Scientist: What is the target, and where does the binder sit?

Colleague: It is bacterial formyltetrahydrofolate deformylase. The site consists mostly of beta strands and adjoining loops, and the design, a 64-residue minibinder, lays two helices across it.

Scientist: The target sequence is: MTRVVVTAFGPDRPGIVAAVTGALVERGANLADTAMTNLAGQFAMVLVVEVPEGEQADALEEALAARTAPLGLTVVVRPLPEGDDATTGPQTDGRSAWAVSVYGADRPGIVHQVSALLAQHGANVVDLTTRTVGSTGAPAYVMLLEVTLPADRDVEPLASDLRRLSADLDVEIHLRPDDADVL

The starting binder is: QSYAFRKQMRKLRIFAGFLPEYSPQAAEHKAEFLDQEMAENARYGMLTPEELAYLRRVLRRIMQ

A model of the two together, with the target as the first chain:
Amino acid sequence: MTRVVVTAFGPDRPGIVAAVTGALVERGANLADTAMTNLAGQFAMVLVVEVPEGEQADALEEALAARTAPLGLTVVVRPLPEGDDATTGPQTDGRSAWAVSVYGADRPGIVHQVSALLAQHGANVVDLTTRTVGSTGAPAYVMLLEVTLPADRDVEPLASDLRRLSADLDVEIHLRPDDADVL
Amino acid sequence: QSYAFRKQMRKLRIFAGFLPEYSPQAAEHKAEFLDQEMAENARYGMLTPEELAYLRRVLRRIMQ
């Protein structure tokens, strides 16, 4: 078995996941990991798939595209780098995991400023959610990020810079360890 | 447990603990955010009814 990454996106429609996964199973594939999102009527999904030896990424891509074209999906298949002792679970690769929350009035450029600061500290954004809340007339912006830092990186310089950004933008920003053991 | 379930459990648990409740308005905002997250999880069918019920129980305990 070899591994590929399948990316699919397009308008959200009933049956998308079943169509993509059904086409993969018909070709003898095993689904290892999946991530998907739906936003503003648009669907996006990334799958790590184990396929039979000899299955070519280009051939699989064409087969998936033919199966999913009536649904309006774009599908891309890429080989996943071979030959390691990679795990099937979430991989920090020794990196520490952290969560960042932002809450307050919507400010122009807030996503960029927070993400740029994270990048300056070597943080990788694993997940980002933004929402506007306050349907009753007092709107607020919520941004939630899961990030990883290099394994030996001191988090305090990032925490200090986030506190400064919080004051500059007049929004609440909080940082805490992402404790996976609680689950 | 599926990857999707583990991801949503972590997201809801961690961020429900982070969002502020220092005023009635902030608490209402937190509740609205968490309701929107649960509604989207139910709508798009990545989680089973049992997984959704479990997430709701955890959320209720976090919100106290």
């Amino acid at each position: 078995m070899t591994r590929v990454v399948v990316t699919a996106f397009g308008p959200d429609r009933p049956g998308i996941v079943a169509a993509v996964t059904g086409a993969l199973v018909e070709r003898g594939a095993n689904l290892a990991d999946t991530a998907m999102t739906n936003l503003a009527g648009q669907f996006a999904m990334v799958l790590v798939v184990e396929v039979p030896e000899g299955e070519q990424a280009d051939a699989l891509e064409e087969a998936l595209a033919a199966r999913t074209a009536p649904l309006g999906l774009t599908v891309v298949v890429r080989p996943l780098p071979e030959g390691d002792d990679a795990t099937t679970g979430p991989q920090t690769d020794g990196r520490s995991a952290w969560a960042v929350s932002v809450y307050g009035a919507d400010r122009p450029g807030i996503v960029h400023q927070v993400s740029a600061l994270l990048a300056q500290h070597g943080a990788n954004v694993v997940d980002l959610t933004t929402r506007t809340v306050g349907s009753t007339g007092a709107p607020a912006y919520v941004m939630l990020l899961e990030v990883t830092l290099p394994a030996d990186r001191d988090v305090e310089p990032l925490a200090s810079d986030l506190r400064r950004l919080s004051a500059d933008l007049d929004v609440e920003i909080h940082l805490r360890p992402d404790d996976a053991d609680v689950l | 447990q599926s990857y999707a379930f583990r991801k949503q459990m972590r997201k809801l648990r961690i961020f429900a603990g982070f969002l502020p409740e220092y005023s009635p308005q902030a608490a209402e905002h937190k509740a609205e955010f968490l309701d929107q997250e649960m509604a989207e999880n139910a709508r798009y069918g990545m989680l089973t009814p049992e997984e959704l019920a479990y997430l709701r129980r955890v959320l209720r305990r976090i919100m106290q």

Where do the outcomes come from?

Colleague: Structures and outcomes alike are computed, by comparing predicted interfaces, and nothing is measured. Each step is judged against the reference, the best design up to then.

Scientist: The first step combines K11R in the first helix, Y22M in the connecting loop and F33M in the second helix. What happens?

Colleague: The modelled interface improves, and all three carry forward. R11 keeps lysine's hydrogen bond to target T129 and adds a salt bridge to D127. M22 gives up tyrosine's hydrogen bond to target E172. The flexible M33 still meets target R131 and V142, trading L144 for T129 and T130. The whole binder also shifts, so no single substitution can take the credit.

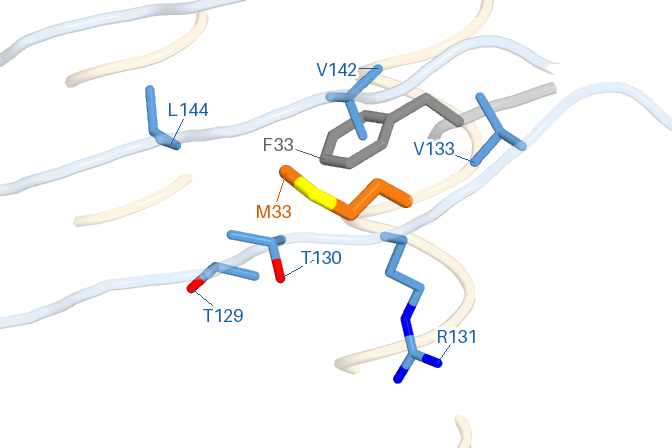
F33M beside target T129, T130, R131 and V142, with the old side chain gray, the new one orange and target residues blue. Only one of the repeated predictions is pictured each time, with dashes for its possible hydrogen bonds; the text goes by what most predictions agree on, which may be fewer bonds.

Scientist: And M22V, in that loop?

Colleague: It is predicted to be severely damaging, so methionine stays. M22 only grazes target S101 and E172, and the valine variant cannot be placed reliably. Lost contacts hardly explain this; perhaps a beta-branched residue distorts the turn.

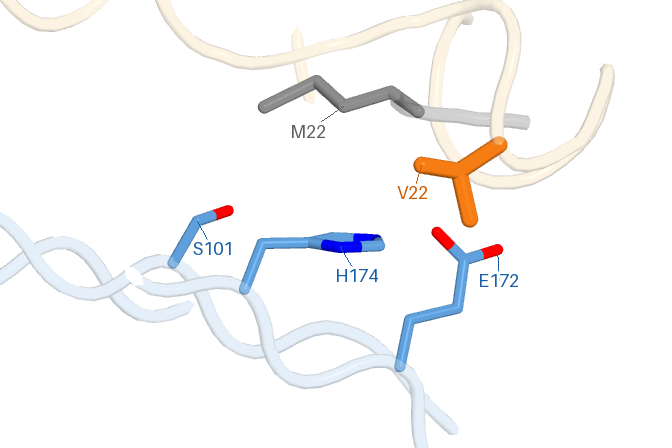
M22V laid onto the earlier design's pose, near target S101, E172 and H174.

Scientist: What about R10H, in the first helix?

Colleague: That is predicted to be advantageous and joins the reference. Arginine forms a salt bridge with target E146, whereas histidine hydrogen-bonds to both E146 and D178. The compact ring may fit better between these acids.

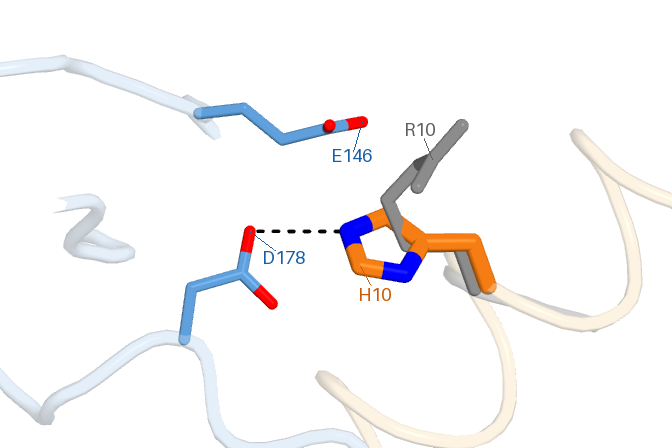
R10H with target E146 and D178.

Scientist: How does E37R fare in the second helix?

Colleague: It is predicted to be tolerated, with no gain, and is not kept. Glutamate's salt bridge to target R131 gives way to hydrogen bonds with T129 and the T130 backbone. These may be offset by placing positive charge beside R131, and by binder K7 losing its bridge to target D127.

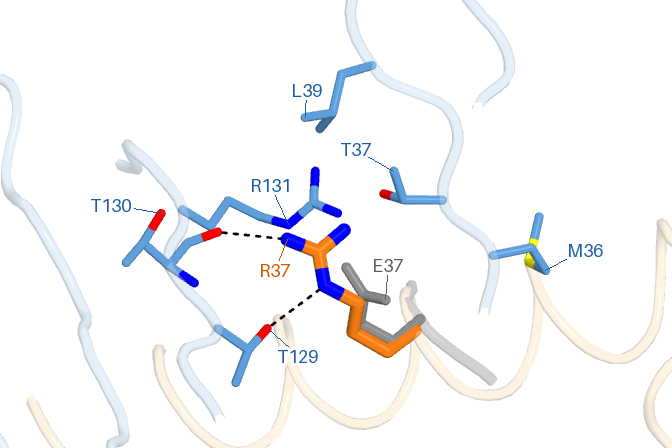
E37R near target T129, T130 and R131.

Scientist: Suppose E37R comes with K30M, in the same helix?

Colleague: Then the modelled interface improves, and both are adopted. R37 makes the same exchange as before. K30 hydrogen-bonds to target S101 and the V102 backbone, while M30 rests against V142 and L144. Since E37R alone is neutral, K30M probably drives the gain, at least in this pairing. Methionine plausibly suits that hydrophobic patch because it has no charge to bury.

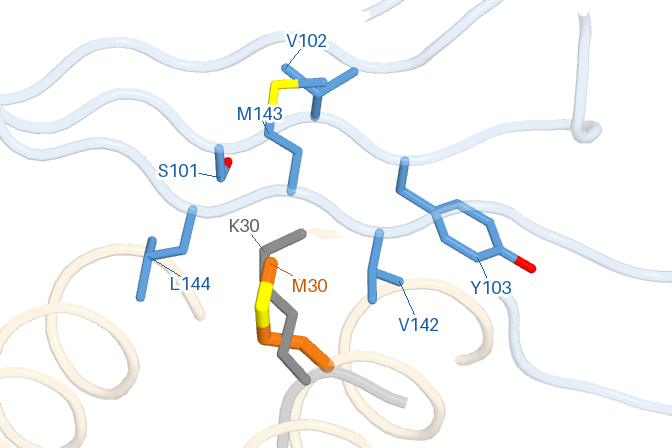
K30M among target S101, V102, V142 and L144.

Scientist: What of E32N in the second helix, with M46Q in the loop after it?

Colleague: The modelled interface is essentially unchanged, so the reference stands. E32 only brushes target V133 and G134, and N32 has no lasting contact. Q46 keeps methionine's contact with target M36 and hydrogen-bonds to N38, but binder Y44 loses its bond to target D12, possibly cancelling the gain.

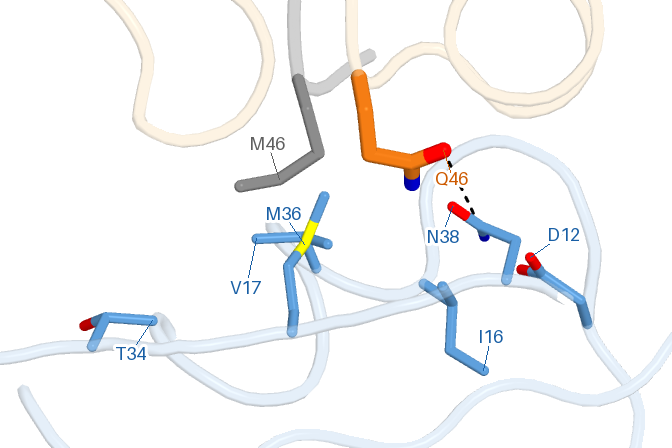
M46Q near target D12, M36 and N38.

Scientist: Take K7N in the first helix, with E40H and Y44H in the second.

Colleague: The set is predicted to be damaging and is dropped. The short, neutral N7 loses lysine's salt bridges to target D127 and E146. H40 exchanges the bridge to target R131 for a hydrogen bond to the N38 backbone. H44 retains tyrosine's bond to target D12 and adds one to N38. The lost charge pairs are the likely cost, though no substitution is isolated.

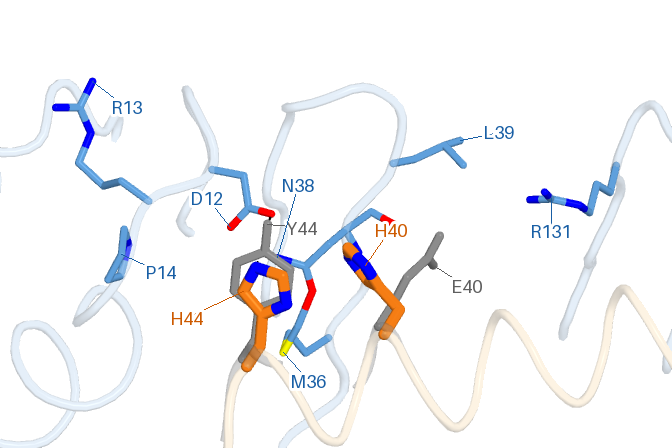
Y44H and E40H near target D12, N38 and R131.

Scientist: Does E21Y, at the end of the first helix, change anything?

Colleague: The modelled interface holds level, and glutamate remains. Either residue lies against target H174 and hydrogen-bonds to it through the binder backbone. The ring also reaches target R176, without evident benefit.

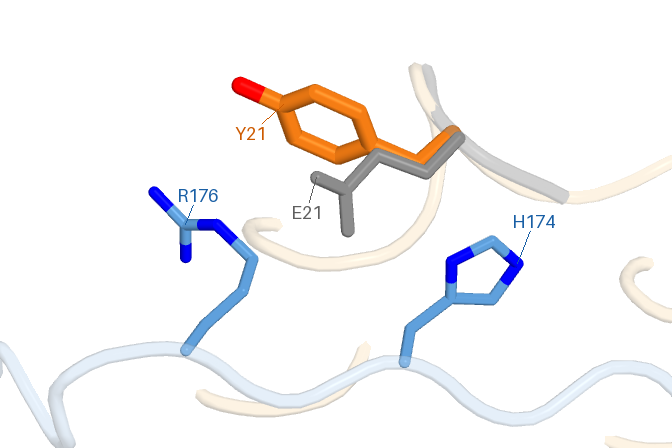
E21Y beside target H174 and R176.

Scientist: And F18M, a turn earlier?

Colleague: It is predicted to be tolerated but is not adopted. Phenylalanine spreads over target A99, V100, S101, L144 and H174 through R176. Methionine loses L144, H174 and L175, yet apparently supplies enough hydrophobic cover.

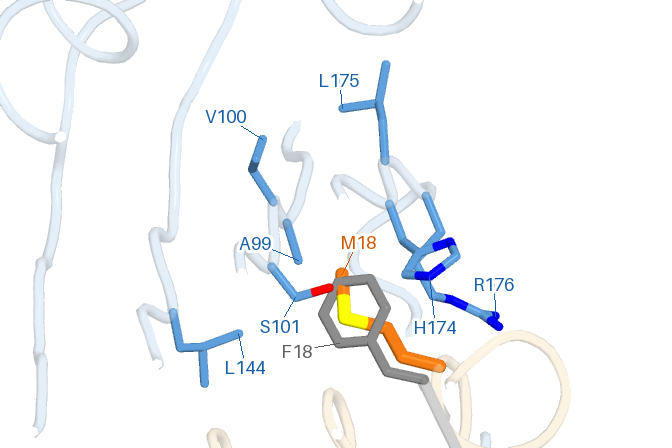
F18M among target A99, S101, L144, H174 and R176.

Scientist: What do Y3K, near the binder's start, and M33W do together?

Colleague: The modelled interface deteriorates sharply, and both are discarded. K3 swaps tyrosine's contacts with target T34 and A35 for a salt bridge to D33. W33 gains target L144 and loses T130, while binder R11 comes away from target T129 and L144. Tryptophan's bulk may displace its neighbours, but this pair alone cannot establish that.

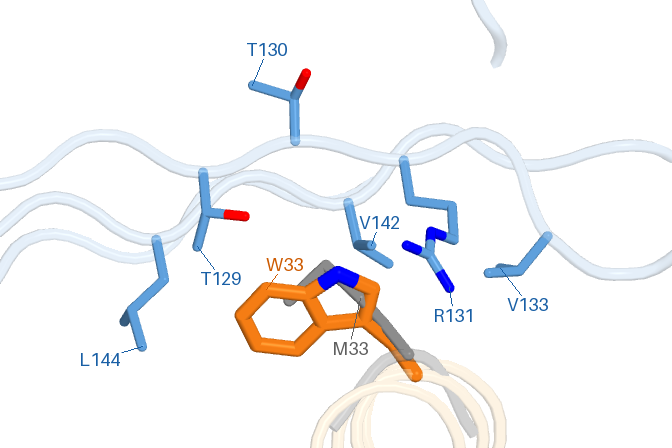
M33W near target T129, R131, V142 and L144.

Scientist: What if Y3K is paired with L34I, in the second helix?

Colleague: This pair is predicted to be tolerated, leaving the reference as it is. K3 again moves to target D33, now without a salt bridge. L34 just skims target L144, and I34 makes no steady contact. With Y3K harmless here, M33W becomes the likelier cause of the previous loss.

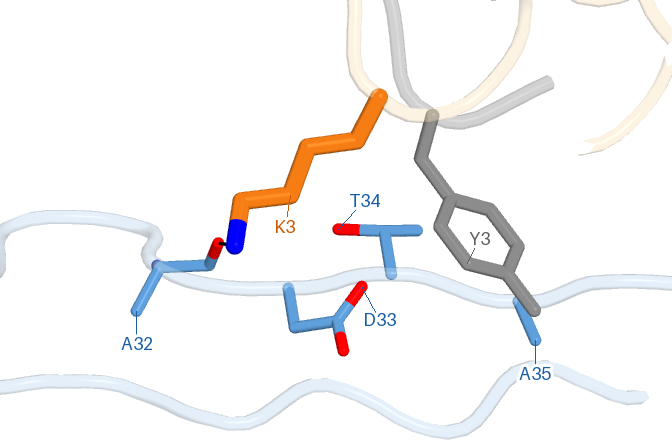
Y3K near target D33, T34 and A35.

Scientist: How about R37Y?

Colleague: The modelled interface neither improves nor deteriorates, so arginine stays. Tyrosine keeps the hydrogen bond to the target's T130 backbone, loses that to T129, and leans on T129 and R131. Removing the like charge brings no net benefit, suggesting that charge matters little here.

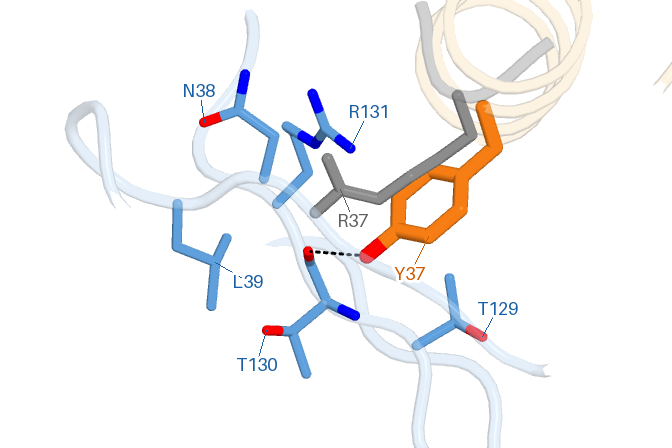
R37Y with target T129, T130 and R131.

Scientist: What comes of F18W with M46W?

Colleague: Together they are predicted to be damaging, and neither is kept. W18 holds most of phenylalanine's contacts but loses target L175, and binder E21 loses its hold on target H174. W46 extends beyond target M36 to V17, N38 and F43, and hydrogen-bonds to D12. Crowding at position 18 could outweigh those additions, though either tryptophan may be responsible.

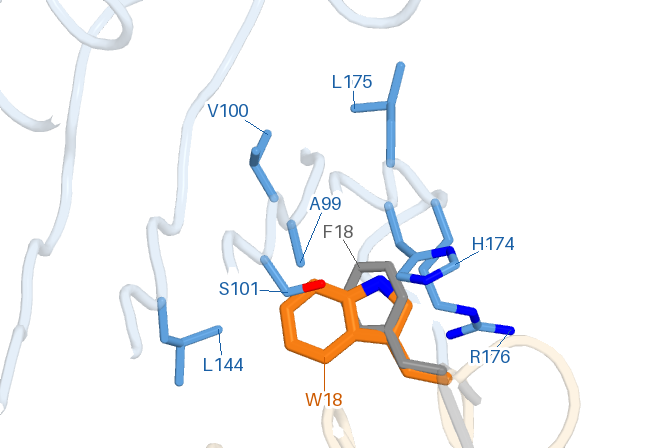
F18W among target A99, L144, H174, L175 and R176.

Scientist: And E21L, M30I and E32H?

Colleague: The modelled interface deteriorates, so the reference is retained. L21 preserves the backbone bond to target H174 and reaches R176, as tyrosine does. H32, like glutamate, hardly meets the target. I30 keeps target V142 but loses L144, as does binder R11. Isoleucine's shorter reach is a reasonable suspect, though unproven.

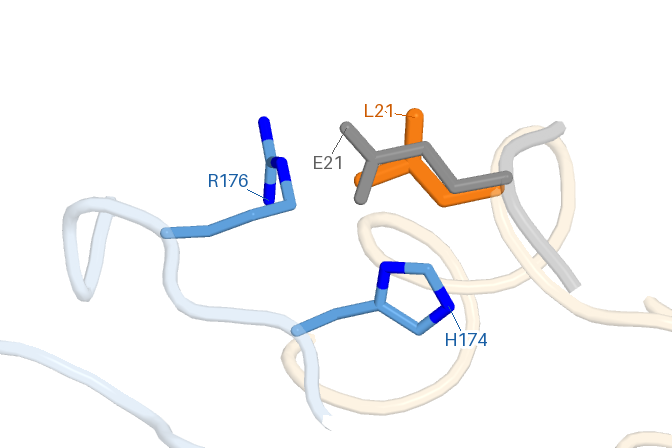
E21L beside target H174 and R176.

Scientist: What about E21Q alone?

Colleague: It is predicted to be tolerated and is not carried forward. Glutamine keeps the same contact and backbone bond with target H174, so the negative charge seems dispensable.

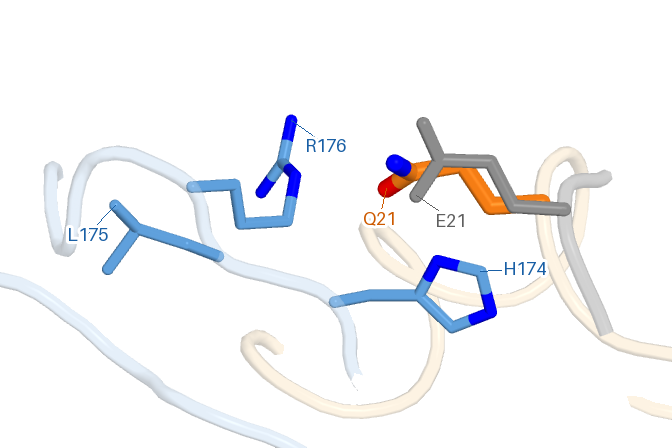
E21Q near target H174, L175 and R176.

Scientist: Which design is best overall?

Colleague: The one carrying R10H, K11R, Y22M, K30M, F33M and E37R. Its modelled interface is greatly improved over the start and is predicted with confidence.

Its sequence is: QSYAFRKQMHRLRIFAGFLPEMSPQAAEHMAEMLDQRMAENARYGMLTPEELAYLRRVLRRIMQ

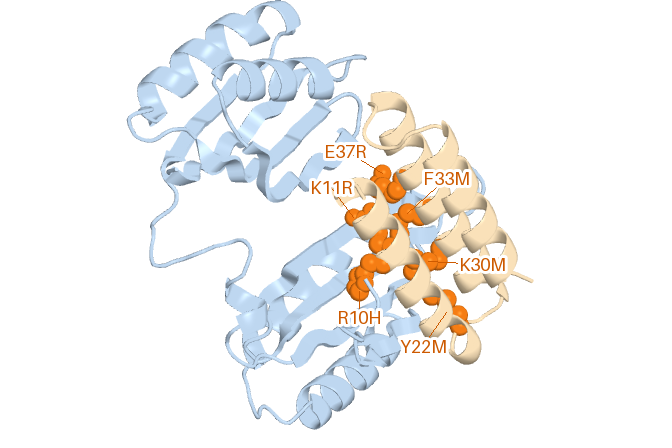
The whole final complex, with the target pale blue, the binder pale orange and side chains that differ from the start as orange spheres.

Scientist: So what does this target want from a binder?

Colleague: The predictions favor a hydrophobic centre of moderately sized side chains. Binder I14 and phenylalanine or methionine at 18 cover the area around target A99, while flexible methionines at 30 and 33 lie over target V142 and its neighbours.

Around that, they favor binder K7 and R11 facing target D127, H10 bonding to target E146 and D178, and E40 pairing with target R131. The binder backbone at 17 and 21 bonds to target R176 and H174. Side chains at binder positions 3, 21 and 37 appear forgiving.

The clearest things to avoid are valine at binder position 22 and, probably, tryptophan at 33. With less certainty, since these come in groups, the predictions also disfavor tryptophans at 18 and 46 together, isoleucine at 30, and giving up the salt bridges at 7 and 40.